# Interface substitutions in a minibinder against glutathione peroxidase

Target, glutathione peroxidase: MNTRFISIPFLLLAMSGTAMAAECPALLQGELPKLRSKENIDLCQRYAGKPMVVVNTASFCGFAPQFKGLEELSQRYKAQGLEVLGVPSNDFKQEAKDGEETAKVCYVNYGVTFTMTEPQAVRGDDATHLFKVLAEQSSAPRWNFYKYVVDRQGNVVANFSSMTKPDDPDLIAAIEKAIASKP

Starting minibinder, 67 residues: MSTKNRIMIELIDLFYAAKTDDKEELKREFRNKLRKKFQSDLVEDVLEEMFDITYELYKEERERKGR

Modelled complex:
Amino acid sequence: MNTRFISIPFLLLAMSGTAMAAECPALLQGELPKLRSKENIDLCQRYAGKPMVVVNTASFCGFAPQFKGLEELSQRYKAQGLEVLGVPSNDFKQEAKDGEETAKVCYVNYGVTFTMTEPQAVRGDDATHLFKVLAEQSSAPRWNFYKYVVDRQGNVVANFSSMTKPDDPDLIAAIEKAIASKP
Amino acid sequence: MSTKNRIMIELIDLFYAAKTDDKEELKREFRNKLRKKFQSDLVEDVLEEMFDITYELYKEERERKGR
């Protein structure tokens, strides 16, 4: 009985160390420019193994008050490893022409602390790789403030339209499911 | 707030207050209730565009909630 237990602890440690460090989900391949920074965000290095909410945003959209609720989600789940990524876009013609004004709205006016990119294309042939894979796994955004919940394996577990508020119970349940997913 | 944003807010309110989910009935209600409020200031194409966008967002959200 006692000599039979030695293998179980090492097997668990080996499985933990083997699966997570090596692989980059298809969703997270590439880089995006960070808002008001010369830094590029390497999506794989930043986000692999982490639960995410990815949101296409616009500074002058009627849904822009959702920035406040998205910040509250980011803070609420920060200790559990949730990452919120905001991707501004002018694809629906409600974004600023430059990133400085975009940053003023989200950082100053709404107090956003989660990571934002420079404005990007989020639909059609010019969409970033990130949004092309989000569209393949679910659907392309039809307007501003679509929310994509991504599990630790880089899979979209749910998407939510502009009309779904950040405090919606189904969005919260999807986030908690993504947090509980295996790396 | 832009005029497109104001039209979308009014459409969302109209859709949730309506007793129908039929697109053509909703479009008639939109024309009857909101036409005079916005039409003097806007091109008809913008009104139709915002109706189509807002209806698809409304339909998607309603289907998600099982209504």

The site is built mostly from target loops. Binder helix 1 lies along target F60, C61, G62 and F63 and also reaches Q94. Binder helix 3 crosses target R142, Y146 and F160 and ends beside the acidic pair D168 and D170. Both helices touch the target's hydrophobic W143 and M163.

All structures and effects on binding described here are computed, and none has been tested by experiment. Each mutant is made from and compared with the parent, the best design up to that point.

## 1. M8→I/L57→F/E60→D

Computed binding goes down sharply with M8→I/L57→F/E60→D. In the parent, binder L57 sits among target W143, Y146 and M163, binder M8 meets target F63 and W143, and binder E60 pairs with target R142. A phenyl ring may crowd the first site, and aspartate may fall short of the arginine, but the mutant has no reliable pose to confirm either.

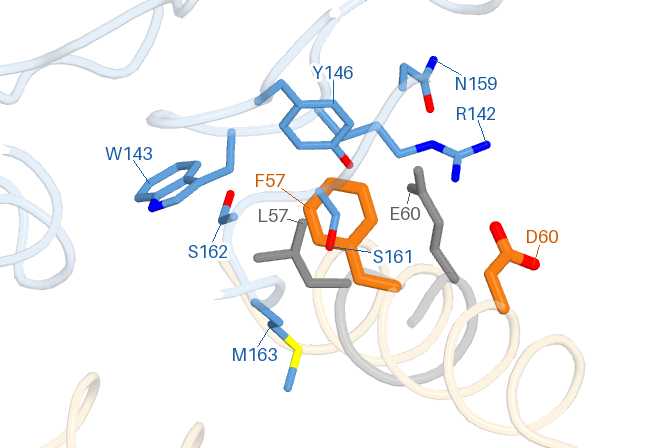
L57→F and E60→D laid onto the parent's pose near target R142, W143 and Y146, with old side chains gray, new ones orange and target residues blue. These views use one predicted model apiece and draw its polar contacts as dashes; the description keeps to bonds found in a majority of the models.

## 2. Y16→K/L57→R/R64→K

The mutant Y16→K/L57→R/R64→K scores far below the parent. Binder Y16 and L57 both rest against target M163, so their replacements bring positive charge to a nonpolar surface, probably at a cost. Lysine at binder position 64 keeps the charge that suits target D168 and D170 but offers fewer hydrogen bonds than arginine. The new contacts are uncertain.

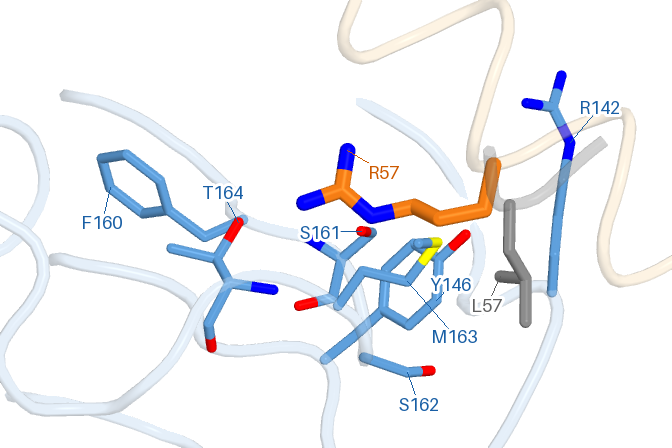
L57→R laid onto the parent's pose beside target R142, Y146 and M163.

## 3. M8→W/E60→L/E61→T

With M8→W/E60→L/E61→T, the design is expected to be a much weaker binder. Leucine cannot reproduce the salt bridge from binder E60 to target R142, and threonine may not reach target T164 as binder E61 does. Tryptophan also adds bulk beside target F63 and W143. These are inferences from the parent, since the mutant cannot be placed dependably.

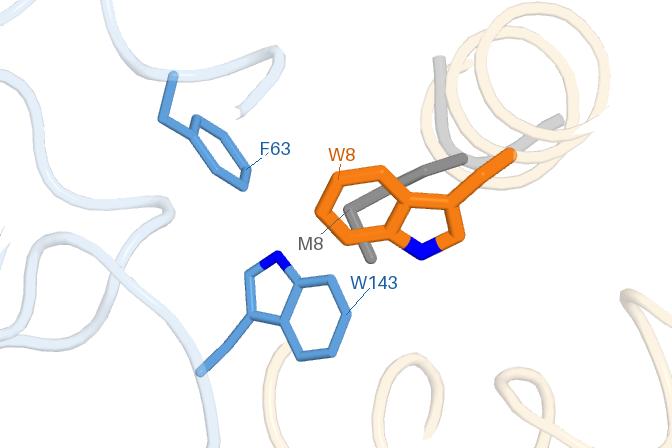
M8→W superimposed on the parent's pose, with target F63 and W143.

## 4. N5→M/Y58→I/E61→S

N5→M/Y58→I/E61→S is far inferior by the score. In the parent, binder N5 hydrogen-bonds to target Q94 and the backbone of F60 and G62, while binder Y58 and E61 lean on target M163. Methionine lacks the amide for those bonds, and the other two substitutions shorten the side chains covering M163. No clear binding mode emerges to show which matters more.

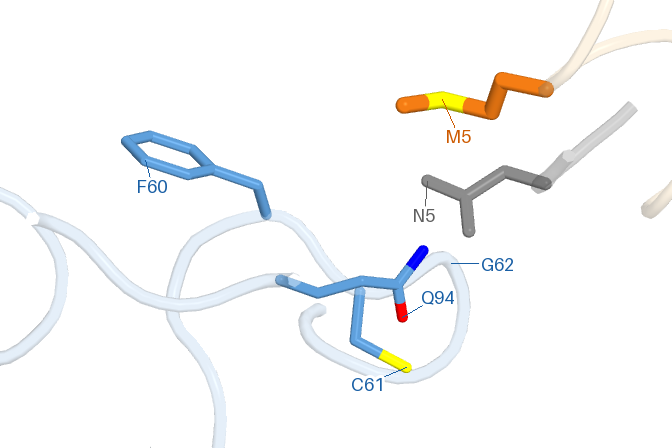
N5→M laid onto the parent's pose next to target F60, C61, G62 and Q94.

## 5. N5→T/I12→A/L57→M

Computed binding goes down with N5→T/I12→A/L57→M. Binder T5 touches target G62 and F63 but makes none of the asparagine's hydrogen bonds. Binder A12 only grazes target M163, where isoleucine contacts both it and F63. Binder M57 keeps target Y146 and M163 but trades W143 for R142 and S161.

Elsewhere, binder K4 gains target W143 and binder E56 and E60 settle against target R142, while binder E60 and E61 lose their packing with target Y146 and M163, respectively. The losses apparently outweigh the gains.

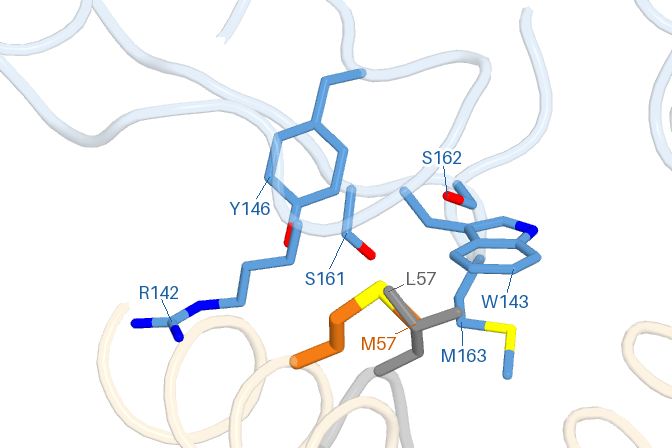
L57→M among target R142, W143, Y146, S161 and M163.

## 6. I12→M/E60→Y/R64→Y

The combination I12→M/E60→Y/R64→Y scores far below the parent. Two neutral tyrosines cannot keep the salt bridges from binder E60 to target R142 and from binder R64 to target D168 and D170. That loss is a plausible cause, although the mutant's geometry is unresolved and the more flexible methionine facing target F63 may contribute.

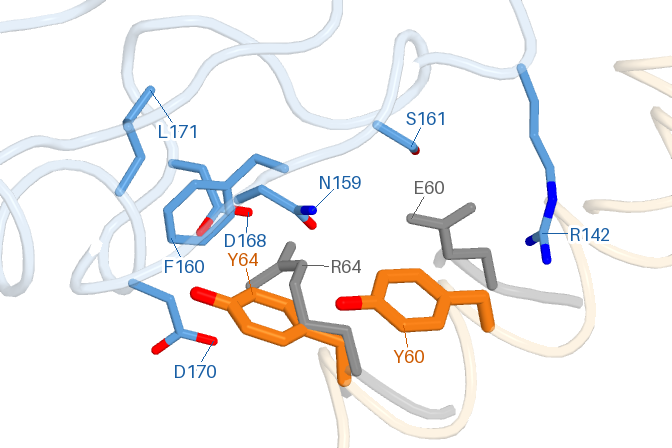
R64→Y and E60→Y overlaid on the parent's pose, with target R142, F160, D168 and D170.

## 7. Y16→Q/M50→R/E60→F

A much weaker binder is expected from Y16→Q/M50→R/E60→F. In the parent, binder Y16 and M50 cover target M163 and W143, respectively, and binder E60 faces target R142. The mutant reverses this chemistry, offering polar groups to the hydrophobic residues and a nonpolar ring to the charged one. The mismatch may explain why it finds no convincing position on the target.

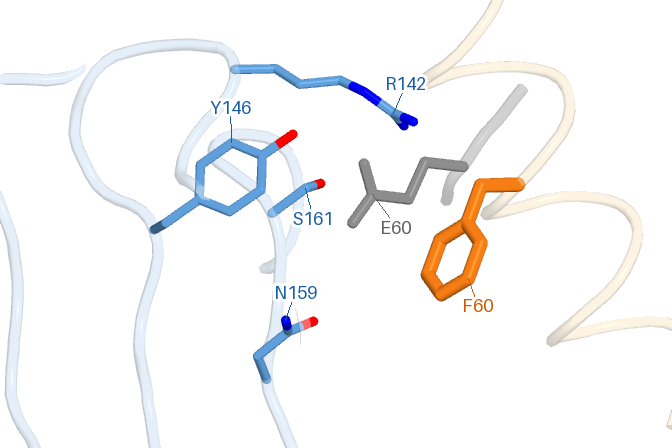
E60→F laid onto the parent's pose near target R142 and Y146.

## 8. I12→K/E60→L/K65→L

I12→K/E60→L/K65→L takes computed binding far down. Lysine puts a charge where binder I12 meets target F63 and M163. The leucines remove the charges with which binder E60 and K65 pair with target R142 and D168. Any of these could be costly, and the modeled complex is too uncertain to separate them.

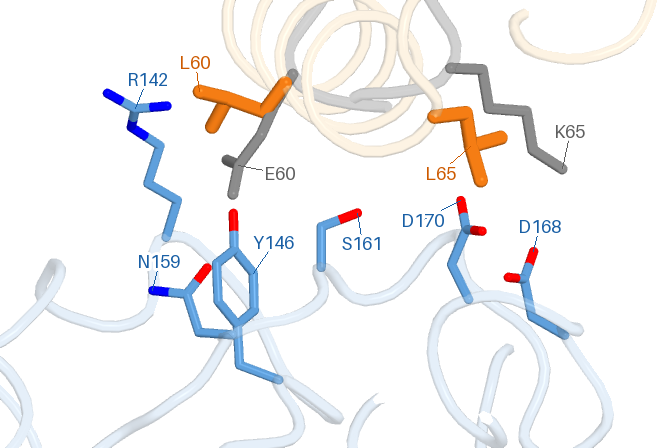
E60→L and K65→L superimposed on the parent's pose, with target R142, Y146, D168 and D170.

## 9. N5→Y/I12→E/R64→P

By the score, N5→Y/I12→E/R64→P is far inferior to the parent. Proline gives up the salt bridges from binder R64 to target D168 and D170 and may disturb the end of helix 3. Glutamate brings a charge toward target F63, and tyrosine replaces the small amide bonded to the target backbone. With no trustworthy pose, the effect of the ring itself cannot be judged.

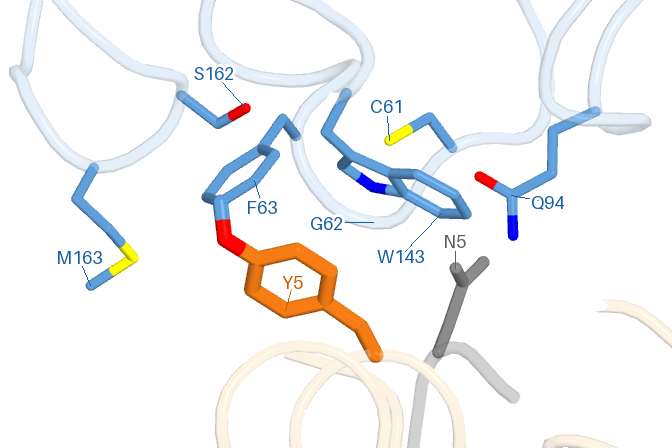
N5→Y with target C61, G62, F63, Q94 and W143.

## 10. N5→V/E60→F/R64→Y

N5→V/E60→F/R64→Y is expected to bind much more weakly. Valine cannot make the side-chain hydrogen bonds of binder N5, and the aromatic residues cannot form salt bridges with target R142, D168 or D170. Losing polar anchors at both ends of the site is a likely explanation, though the mutant's own contacts remain undefined.

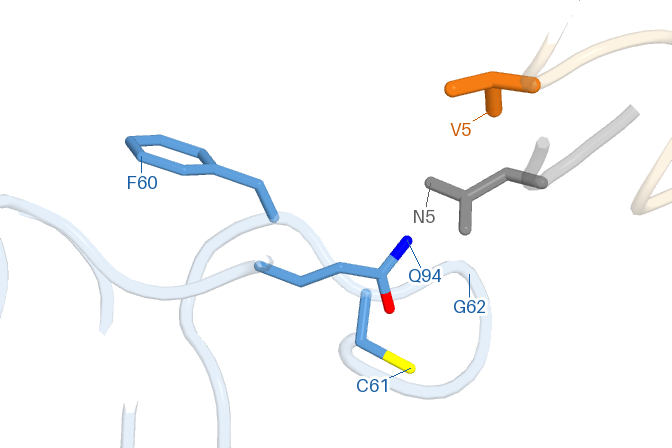
N5→V laid onto the parent's pose beside target F60, C61, G62 and Q94.

## 11. Y16→I/E56→D/E61→S

Computed binding drops steeply with Y16→I/E56→D/E61→S, so the starting design remains the parent. Binder E56 only brushes target R142, which makes its shortening look mild. Binder Y16 and E61 both contact target M163, and E61 also hydrogen-bonds to target T164. Their smaller replacements may leave that loop poorly covered, but no firm pose supports this reading.

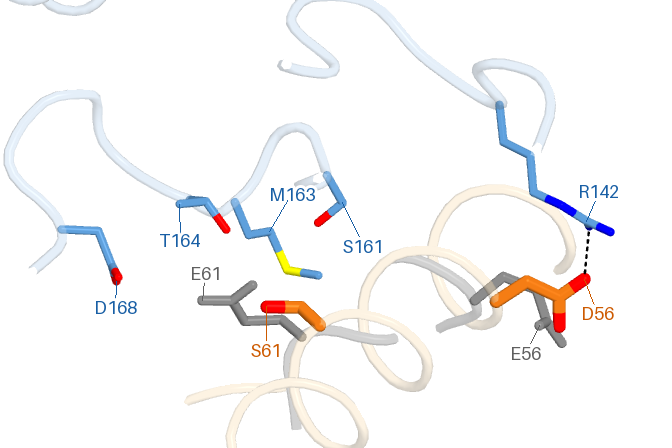
E61→S and E56→D with target R142, M163, T164 and D168.

## 12. N5→F/K19→P/E61→D

The mutant N5→F/K19→P/E61→D scores far above the parent and replaces it, carrying all three substitutions forward. Binder F5 gives up the asparagine's hydrogen bonds and lays its ring against target F60, C61 and A64. Contacts shift along helix 1: binder I9 gains target G62 and P65, binder I12 exchanges target M163 for G62, and binder M8 leaves target F63 and W143.

Binder D61 keeps the contact with target M163 and the hydrogen bond to T164, and no longer sits close to the like-charged target D168. Binder P19 lies in a loop and, like the lysine before it, has no steady target contact. Better hydrophobic packing around F5 is an attractive explanation, but no mutant isolates it.

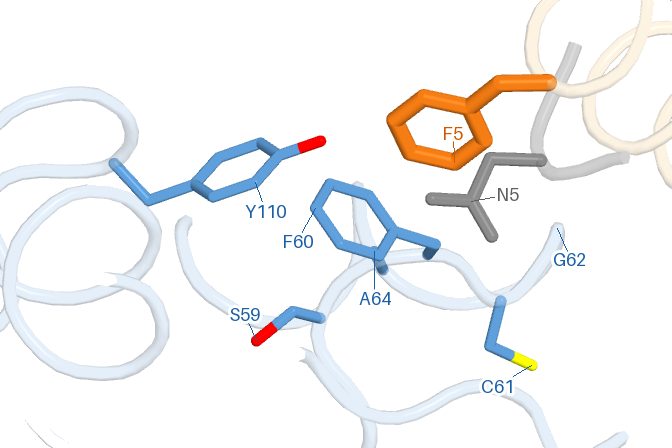
N5→F, with the old binder laid onto the new pose, near target F60, C61, A64 and Y110.

## 13. I12→R/Y16→F/L57→V

Against the new parent, I12→R/Y16→F/L57→V is far inferior by the score. In this parent, binder Y16 hydrogen-bonds to target Q66 and the backbone of M163, and phenylalanine lacks the hydroxyl to do so. Arginine brings bulk and charge toward target G62 and F63, while valine has less reach toward target W143 and Y146. The mutant's placement is uncertain, leaving all three suspect.

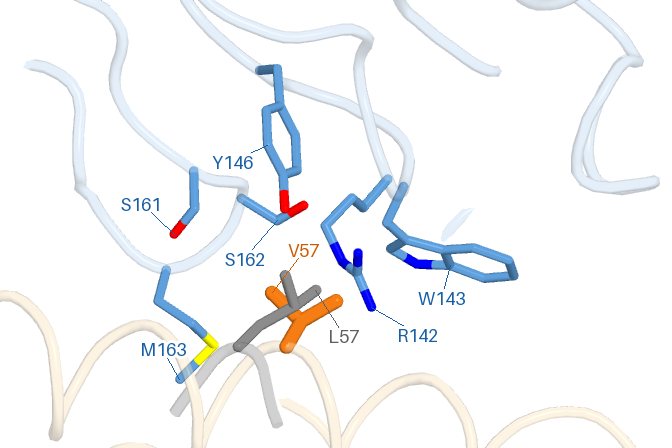
L57→V with target W143, Y146 and M163.

## 14. F5→L/I12→M/D61→H

F5→L/I12→M/D61→H is expected to be a far weaker binder. Leucine offers target F60, C61 and A64 less surface than binder F5, methionine changes the shape facing target G62 and F63, and histidine may disturb the hydrogen bond to target T164. No settled pose is available, but hydrophobic character alone may not be enough on helix 1.

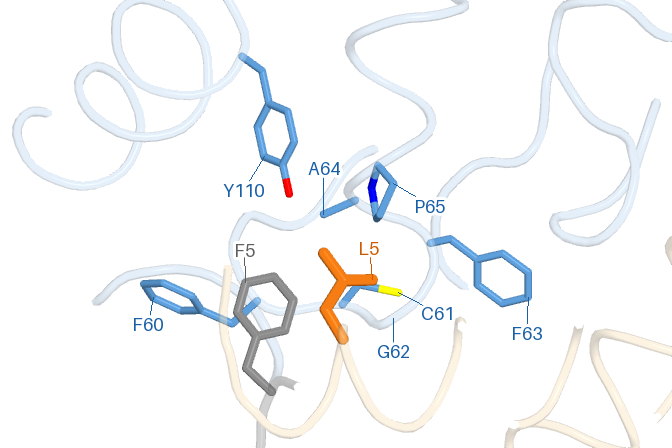
F5→L overlaid on the parent's pose, with target F60, C61, A64 and Y110.

## 15. M8→R/M50→D/D61→E

Computed binding goes up with M8→R/M50→D/D61→E, and this mutant becomes the parent. Both methionines make only glancing contacts in the previous design. Binder R8 now hydrogen-bonds to the backbone of target F60 and rests against target Q94, while binder D50 hydrogen-bonds to that same glutamine. Polar side chains seem to suit this edge of the site.

Binder E61 restores the starting residue, adding packing against target T164 but again approaching target D168. Binder R64 loses a hydrogen bond to T164. The new bonds around Q94 may account for the gain, and whether glutamate helps or is merely tolerated stays open.

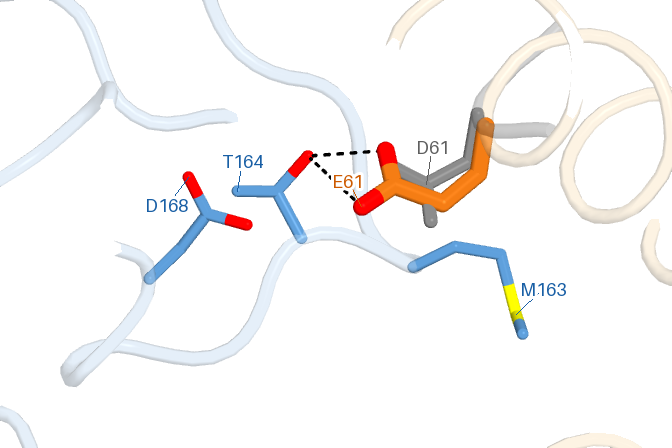
D61→E beside target M163, T164 and D168.

## 16. F15→I/L57→Q/Y58→W

F15→I/L57→Q/Y58→W scores far below the parent. Glutamine puts a polar amide where binder L57 meets the rings of target W143 and Y146. Tryptophan may be too large for the place of binder Y58 against target M163. Binder F15 hardly reaches the target, so its replacement might act through the binder's own fold. The model gives no reliable arrangement to test these ideas.

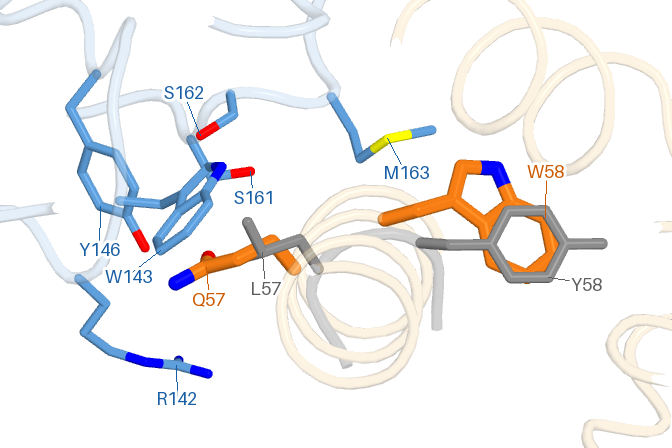
L57→Q and Y58→W laid onto the parent's pose near target W143, Y146 and M163.

## 17. R8→T/I12→Y/Y16→S

With R8→T/I12→Y/Y16→S, computed binding goes down sharply. Threonine and serine are probably too short to keep the hydrogen bonds from binder R8 to target F60 and from binder Y16 to target Q66 and M163. Tyrosine may crowd target G62 and F63, where binder I12 fits. The new contacts cannot be established.

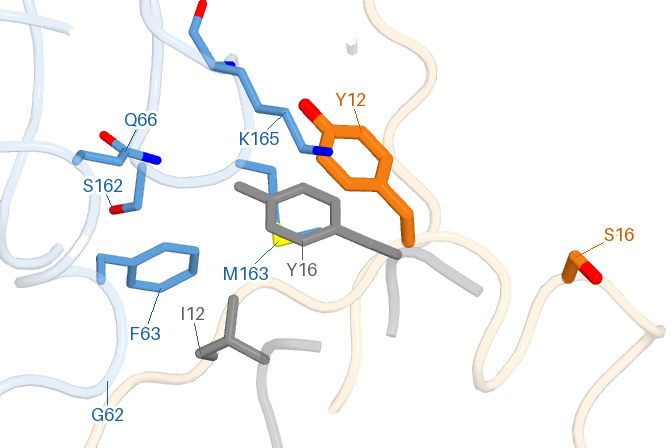
Y16→S and I12→Y superimposed on the parent's pose, with target G62, F63, Q66 and M163.

## The best design and what the target favors

Mutant 15 is the best overall and scores far above the start, from which it differs by N5→F/M8→R/K19→P/M50→D.

Its sequence: MSTKFRIRIELIDLFYAAPTDDKEELKREFRNKLRKKFQSDLVEDVLEEDFDITYELYKEERERKGR

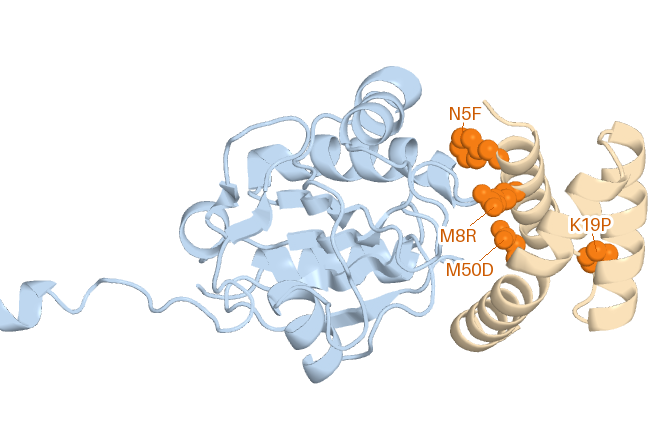
The whole final complex, with the target pale blue, the binder pale orange and the side chains that differ from the start as orange spheres.

On binder helix 1, the predictions favor phenylalanine at position 5 against target F60, C61 and A64, and isoleucines at 9 and 12 over target G62, F63 and P65. Tyrosine at 16 supplies both packing against target M163 and hydrogen bonds to its backbone and to target Q66. Alongside binder F5, the favored design has arginine at 8 and aspartate at 50 engaging target Q94.

On binder helix 3, they favor a hydrophobic center, with I53, L57 and Y58 covering target W143, Y146 and M163. Complementary charges surround it: binder E56 and E60 for target R142, and binder R64 and K65 for the acidic patch of target D168 and D170. Either glutamate or aspartate at binder position 61 can hydrogen-bond to target T164.

The predictions disfavor designs that put charge at binder position 12, make 57 polar, replace Y16 or remove the charges at 60 and 64. Even conservative substitutions at 12 and 57 appear only in mutants that score below their parent. Because every mutant combines three substitutions, these preferences describe combinations more securely than any single residue.